User: A phenylalanine sits beside a proline in a loop of my target, an intracellular sulfur oxidation DsrE/DsrF family protein from Pseudomonadota. What does a 68-residue minibinder need to fit around it?

Target: MTRRALIAAFGLAALALATPLARAQLAPLQDKPFAEHKVVLQLSDNDPKKQGLVLSVASNLMKHYDPDKVAVEIVAFGPGIDLLRPDNANRKLVESLVAQGARVDICLNTVDTIERDTGKRPDYIAAATPVQVGVAQILLLTENGYTLVRP

Starting binder: STPRERQLRKMTEKVIAGAALLQRIAQAVERKRAQGNLPGAEADARLLEKKFKLFQEAVRDLRDYANQ

Modelled complex:
């Protein structure tokens, strides 16, 4: 085995070990073993009223059930990724919800499509969890006991 | 399997996953202490205490259900 072949094999193994989430193309289930309720909120349009509503619903669930007793995950895809642009008026609220234990996902297929169509890759906030296929993340969640809510 | 067996399995799995979470937080406390990050270790120790109360509740619930 040549030194170059050994380095390539080692680098691939290290990358696989270091980024299991990226390899799965989806985000693993939240580590909330005490959650008694699990809710996934779909966001697929850029209407500011829908942005406010989805965040209000997430906030109300977290307050009503205790953050440790509920798993809340917002999945944004298509026009819905507008919620996660750095200059969105709701940025501080999104960041606060994530800090409280909610997860807010951004569909990378949507990001990739916009980059391909416009020549610019859209920026998004660090608080967002990237997932390659937003609808596939919703399927993973609902197949694992999440209730789908579309505000 | 029966509905009771499924519920017992679900409750047992919660306890197992809760124990795993407690272990990971305790390991983070030790890592942060070893690194000299005492404020971070103290924050994780408080988190550990909070999660331990949830774990105690889960164990109690399993015991109570198993005794029905």
């Amino acid at each position: 085995m040549t030194r170059r072949a050994l380095i390539a094999a080692f680098g691939l193994a290290a990358l696989a070990l270091a980024t299991p989430l990226a390899r799965a193309q989806l985000a693993p289930l939240q580590d909330k073993p005490f959650a008694e309720h699990k809710v996934v909120l779909q966001l697929s349009d850029n209407d500011p009223k829908k942005q406010g509503l989805v965040l209000s619903v997430a906030s109300n669930l977290m307050k009503h059930y205790d953050p440790d007793k509920v798993a809340v995950e917002i999945v944004a895809f298509g026009p819905g990724i507008d919620l996660l642009r750095p200059d969105n008026a709701n940025r501080k609220l999104v960041e606060s919800l994530v800090a409280q234990g909610a997860r807010v996902d951004i569909c990378l297929n949507t990001v990739d499509t916009i980059e391909r169509d416009t020549g610019k890759r859209p920026d998004y906030i660090a608080a967002a969890t990237p997932v390659q296929v937003g609808v596939a993340q919703i399927l993973l969640l609902t197949e694992n006991g999440y209730t789908l809510v579309r505000p | 399997s029966t509905p009771r067996e499924r519920q017992l399995r679900k409750m047992t799995e919660k306890v197992i996953a809760g124990a795993a979470l407690l272990q990971r937080i305790a390991q983070a406390v030790e890592r942060k202490r070893a690194q000299g990050n005492l404020p971070g270790a103290e924050a994780d120790a408080r988190l550990l205490e909070k999660k331990f109360k949830l774990f105690q509740e889960a164990v109690r619930d399993l015991r109570d259900y198993a005794n029905q």

Reply: That residue is target F34, and the binder meets it with K14 from helix 1 and L54, F55 and A58 from helix 2. Binder L21 rests against the neighbouring target P33. Salt bridges surround this nonpolar patch: binder R24 pairs with target D31, binder K50 and K51 with target D68, and binder E57 with target K69. Every structure and outcome here is computed, and none has been confirmed by experiment. Each variant is compared with the baseline, meaning the best design so far.

User: What happens with the binder swaps R24L, K50R and L54K?

Reply: Predicted affinity is far lower, and the binder has no reliable placement. R24L removes the charge that pairs with target D31, while L54K puts a charge where leucine lies against target F34, D68 and K69. Either could be costly, whereas K50R at least stays positive.

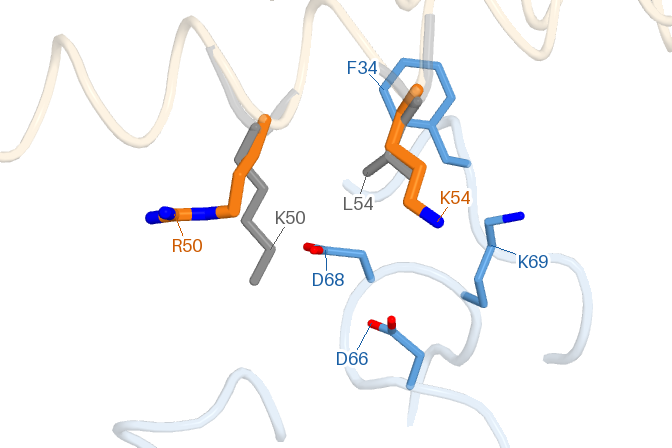
L54K and K50R are laid onto the earlier pose near target F34, D66, D68 and K69, with old side chains gray, new ones orange and target residues blue. Throughout, dashed lines are the polar contacts of just the one model drawn; the text goes by what most predictions agree on, which may be fewer bonds.

User: How about G18Y with E57Y?

Reply: This variant has much lower predicted affinity and no trustworthy pose. Binder G18 only grazes target P33 and F34, but having no side chain may be what lets helix 1 come so close. E57Y also gives up the salt bridge to target K69.

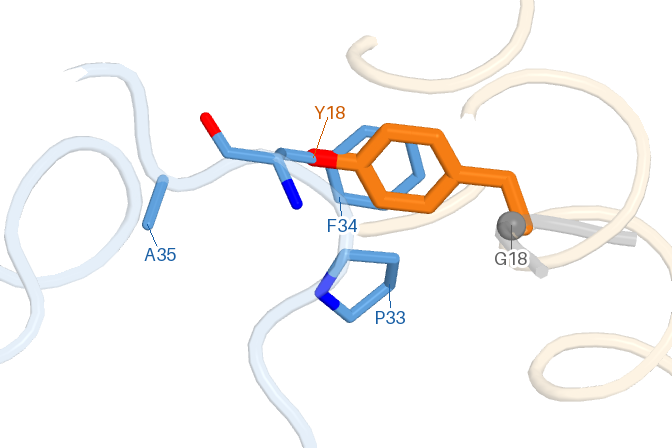
G18Y is overlaid on the earlier pose beside target P33, F34 and A35.

User: And A17L with L54D?

Reply: Predicted affinity falls sharply, leaving the binding mode uncertain. Aspartate at 54 would offer target F34 little nonpolar surface and could repel target D68. Leucine also adds bulk where binder A17 skims target P33, so the blame may be shared.

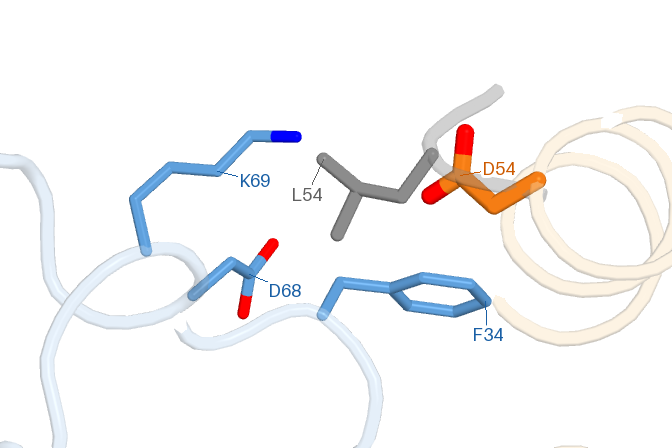
L54D is shown with target F34, D68 and K69.

User: What do K50R, K51Y and E57W do together?

Reply: Predicted affinity is about the same. Binder R50 keeps the salt bridge to target D68, while Y51 trades its bridge for packing against target F34 and D68. W57 loses the pairing with target K69, but also removes a negative charge near target E36. With small packing shifts elsewhere, gains and losses may cancel. The baseline stays.

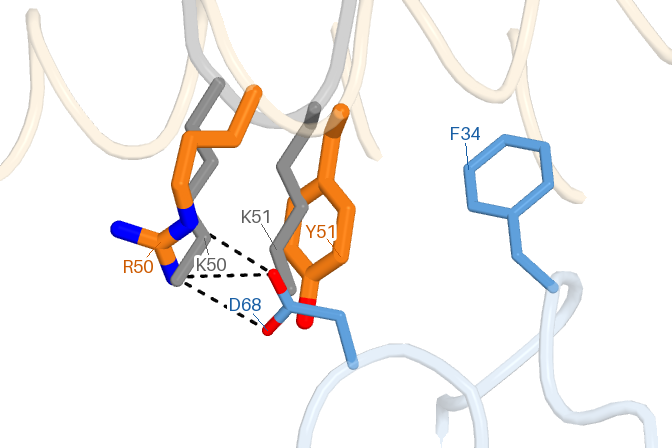
K51Y and K50R appear beside target F34 and D68.

User: What about G18W and L54R?

Reply: The pair gives far lower predicted affinity, with no dependable pose. Tryptophan probably needs more room than glycine leaves beside target P33 and F34, and arginine brings a charge to the leucine's place against that ring.

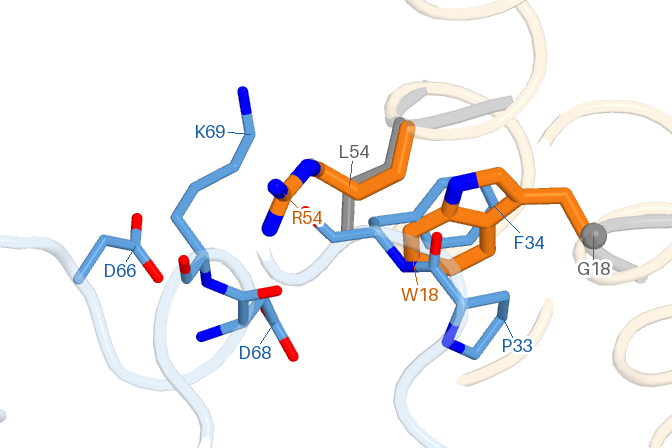
L54R and G18W are laid onto the earlier pose near target P33, F34, D66, D68 and K69.

User: Suppose the swaps are E57L and A58W.

Reply: Predicted affinity is again much lower, and the complex is unresolved. Binder E57's bridge to target K69 is dispensable in the variant containing E57W, so suspicion falls on A58W, which may crowd target F34 where a methyl group fits.

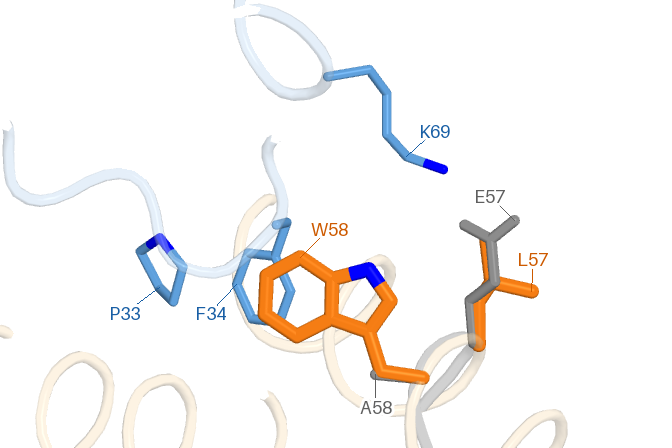
E57L and A58W are overlaid on the earlier pose with target P33, F34 and K69.

User: How does L47H with F55Y compare?

Reply: Predicted affinity is higher, and both swaps enter the baseline. Binder Y55 lies against target F34 as the phenylalanine does, and position 47 has no stable contact before or after. Nearby, binder K50 gains a salt bridge to target D66, and K50 and K51 both settle against target D68, while A58 eases off F34. Helix 2 may sit better along the acidic residues, though neither swap can be credited alone.

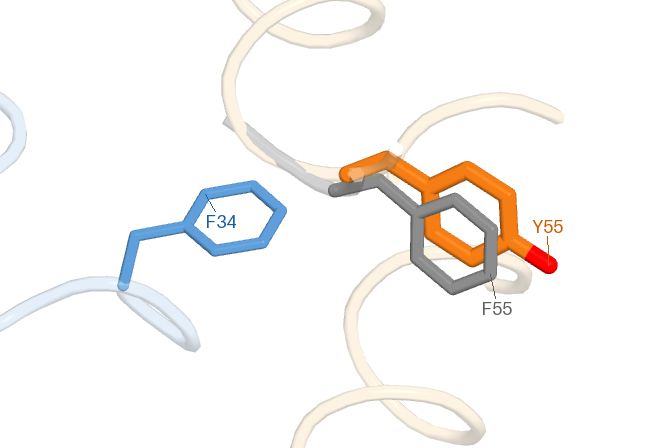
F55Y is shown beside target F34.

User: What follows from L21M and L54Y?

Reply: There is little change in predicted affinity, so neither is kept. Binder M21 reaches target D31 as well as P33. Y54 retains the leucine's contacts with target F34 and D68, touches K69 and hydrogen bonds to D66, but binder K50 loses its packing on D68. A wider footprint need not be a better one.

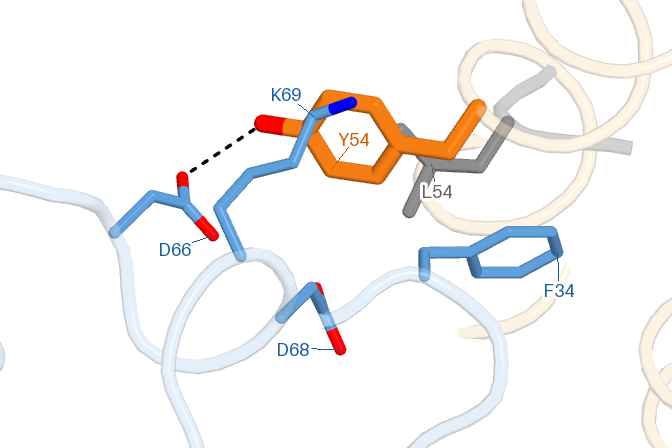
L54Y appears among target F34, D66, D68 and K69.

User: And E5R, K51I and Y65F?

Reply: Together they raise predicted affinity and become the baseline. Binder I51 gives up the salt bridge to target D68 but packs against both D68 and F34, plausibly giving the ring a better nonpolar surround. Binder H47 now hydrogen bonds to target D68 and A17 meets target P33, while L54 loses touch with D68. Positions 5 and 65 make no lasting contact, so K51I is the likeliest contributor, though it is not isolated.

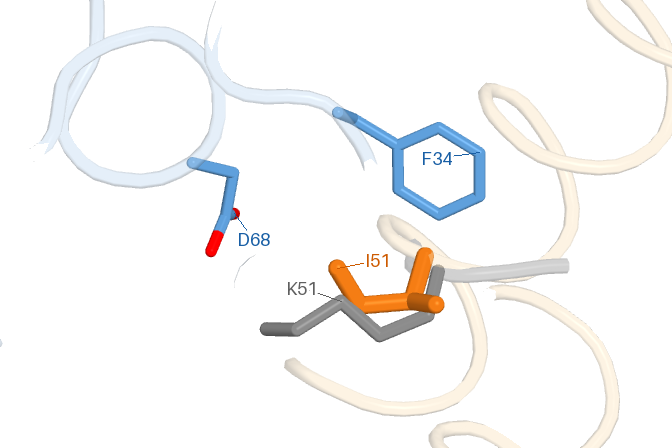
K51I is shown with target F34 and D68.

User: What about A17W, G18V and I51Y?

Reply: Predicted affinity is far lower, and no convincing pose emerges. Binder A17 and G18 face the target loop at P33, and enlarging both could push helix 1 away. I51Y also alters a contact with target F34 and D68, although an earlier variant tolerates tyrosine there.

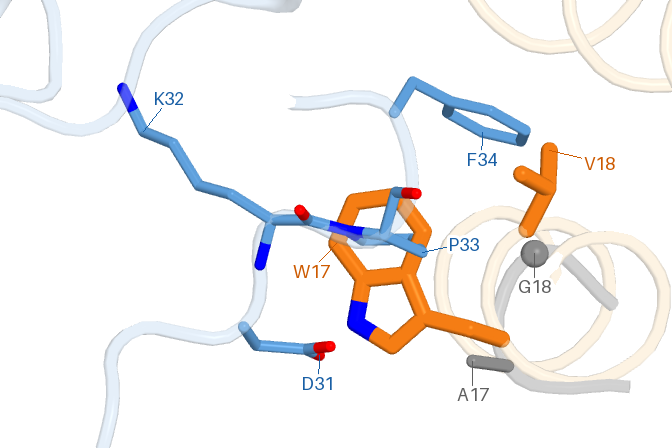
A17W and G18V are laid onto the earlier pose by target D31, K32, P33 and F34.

User: How do R24H and Y55M fare?

Reply: They lower predicted affinity. Histidine is shorter than arginine and mostly neutral, and the salt bridge to target D31 disappears. Binder position 55 only brushes target F34 with either side chain, so the lost bridge is the visible change, though perhaps not the whole cause.

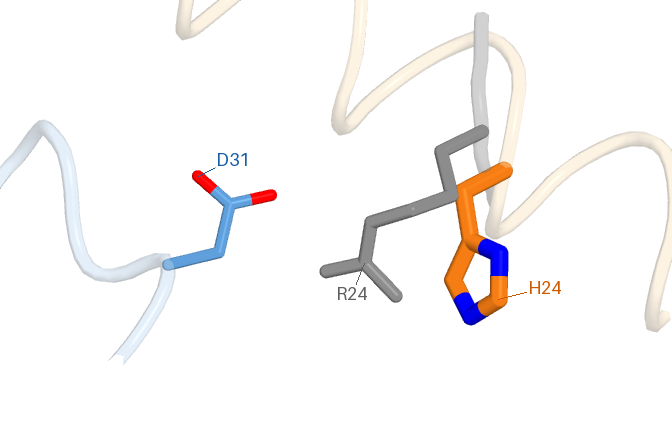
R24H is shown near target D31.

User: And L21M paired with H47M?

Reply: Predicted affinity comes out much lower. Binder M21 still rests on target P33, but M47 cannot reproduce the histidine's hydrogen bond and hardly reaches target D68. Since L21M is tolerated alongside L54Y, losing H47 looks the more probable cause.

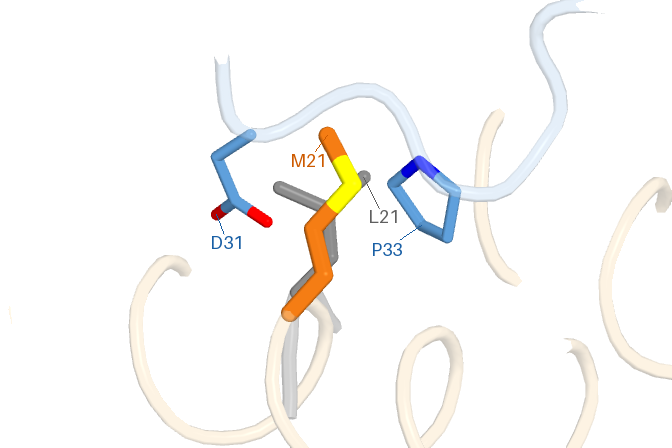
L21M appears with target D31 and P33.

User: What do A17I and Y55V give?

Reply: They give lower predicted affinity. Binder I17 keeps the contact with target P33, and V55 makes more contact with target F34 than the tyrosine does, but K50 stops packing against target D68. Both new side chains branch near the backbone, which may suit these helical positions poorly.

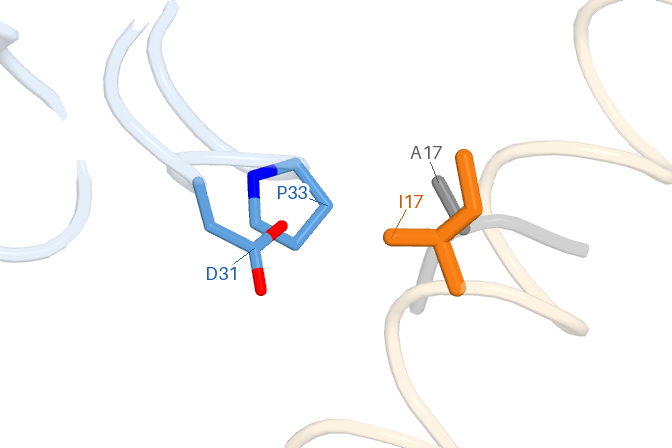
A17I is shown beside target D31 and P33.

User: What about R5E with I16Q?

Reply: Predicted affinity is higher, making this the baseline, with position 5 back at its starting glutamate. Neither helix 1 position holds a contact with the target before or after, so the contacts do not explain the gain.

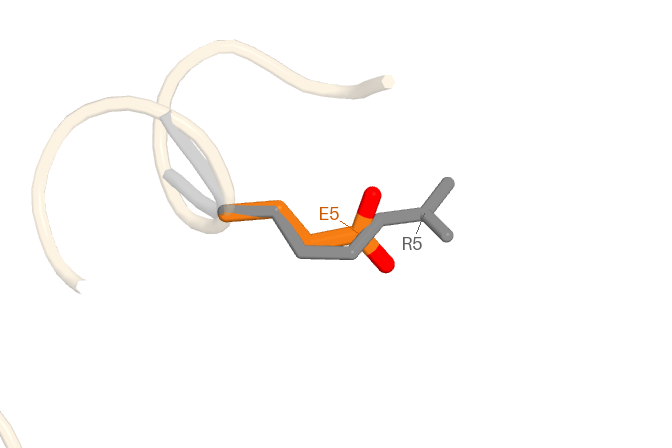
R5E is shown with no target residue close enough to draw.

User: How about T2E, L21Y and H47K?

Reply: This variant's predicted affinity is far lower. Binder Y21 touches target D31 as well as P33, but A17 comes off P33, perhaps displaced by the larger ring. K47 loses the hydrogen bond to target D68 and forms no salt bridge, suggesting that positive charge alone cannot replace histidine. Position 2, in a binder loop, stays out of contact.

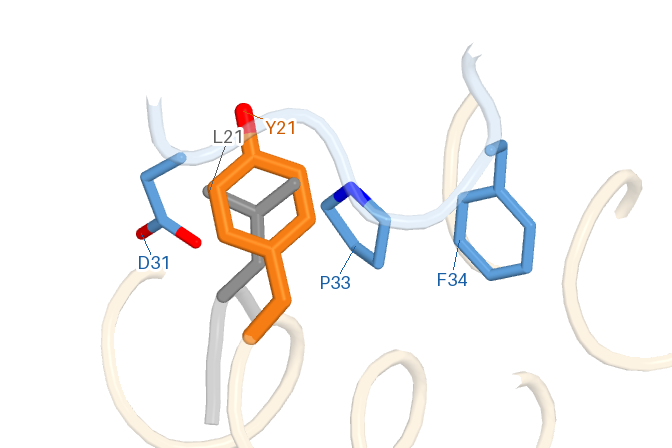
L21Y appears beside target D31, P33 and F34.

User: And K14M, K50S and A58L?

Reply: Predicted affinity drops steeply, and the binder cannot be placed with confidence. Serine cannot make binder K50's salt bridges to target D66 and D68. The other swaps both border target F34, replacing the lysine that lies on it and enlarging an alanine that may have little room.

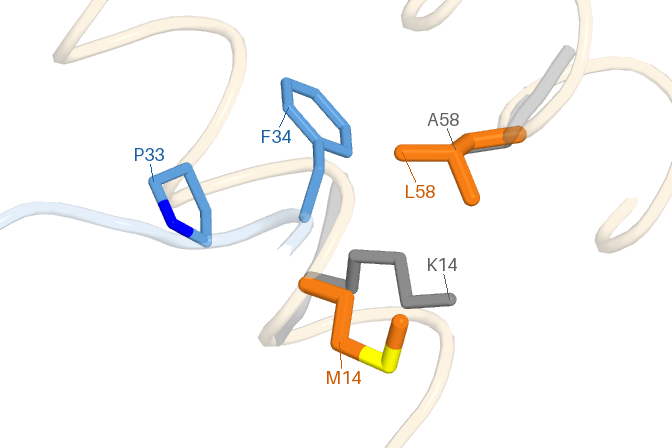
K14M and A58L are overlaid on the earlier pose near target P33 and F34.

User: What happens with R24N and K50N?

Reply: Predicted affinity holds roughly level, and the baseline is unchanged. Binder N24 scarcely reaches target D31, but N50 replaces the salt bridges to target D66 and D68 with hydrogen bonds, and L54 gains contact with target K69. These aspartates appear to accept a neutral donor, and the D31 bridge seems dispensable in this setting.

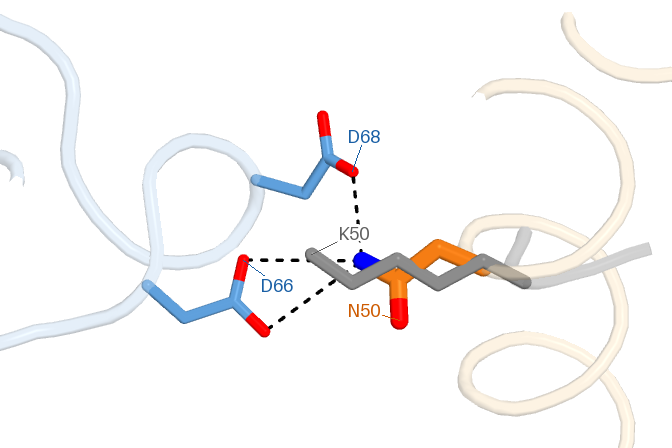
K50N is shown with target D66 and D68.

User: How does K14Y with R24K do?

Reply: It leaves predicted affinity much lower. Binder K24 preserves the salt bridge to target D31, and Y14 touches target P33 in addition to F34, so the contacts offer no clear reason. A rigid ring may fit the loop less well than lysine's flexible chain.

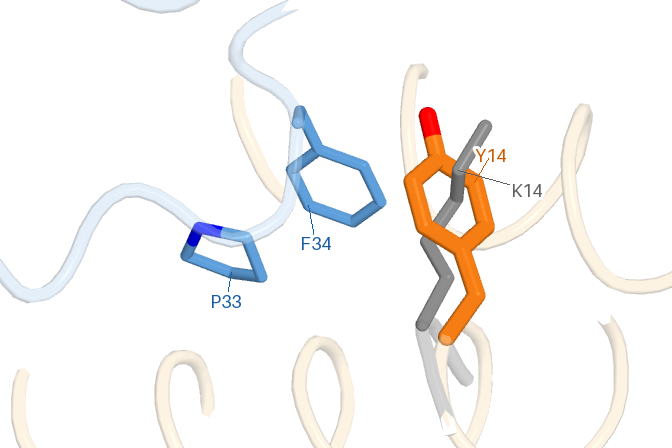
K14Y appears beside target P33 and F34.

User: And R24N with L54A?

Reply: Predicted affinity is far lower. Binder A54 still touches target F34, but with a much smaller side chain. N24 loses the bridge to target D31, and K50 no longer packs against target D68. Because R24N is tolerated alongside K50N, the missing leucine bulk is the stronger suspect.

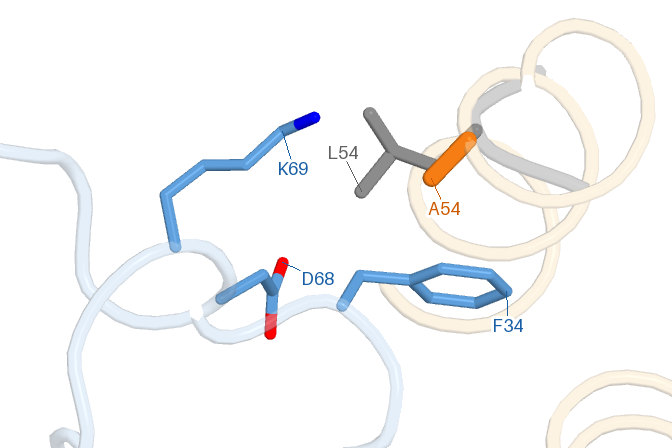
L54A is shown with target F34, D68 and K69.

User: Which design ranks highest overall?

Reply: It is the baseline carrying I16Q, L47H, K51I, F55Y and Y65F. Its predicted affinity is far higher than the starting binder's, and its interface is modelled with confidence.

Final binder: STPRERQLRKMTEKVQAGAALLQRIAQAVERKRAQGNLPGAEADARHLEKIFKLYQEAVRDLRDFANQ

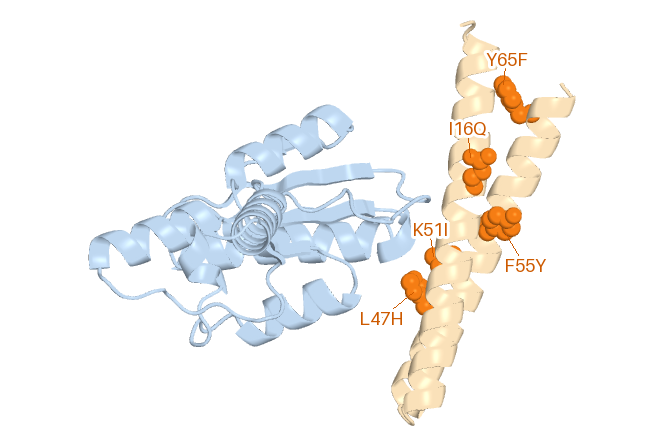
The whole final complex shows the target in pale blue and the binder in pale orange, with side chains that differ from the start as orange spheres.

User: So what does this target want from a binder?

Reply: The predictions favor a snug nonpolar seat for target P33 and F34, edged with polar partners for the aspartates. Since the swaps come in groups, each position's role is an inference.

Around target F34, they favor binder K14's long, flexible chain, a hydrophobic residue such as isoleucine at 51, and a sizeable uncharged one at 54, where leucine serves and tyrosine is tolerated. Binder A17 and L21 cover target P33, and the best designs keep an aromatic ring at 55. At the edge, they favor histidine at 47 for its hydrogen bond to target D68, and lysine or asparagine at 50 to engage target D66 and D68. Binder R24 suits target D31, although one variant loses that bridge without a net cost.

They disfavor variants with a charge or an alanine at binder position 54, added bulk at 17, 18 or 58, tyrosine at 14 or 21, or methionine or lysine in place of H47. Room for the target loop appears to matter as much as making extra contacts with it.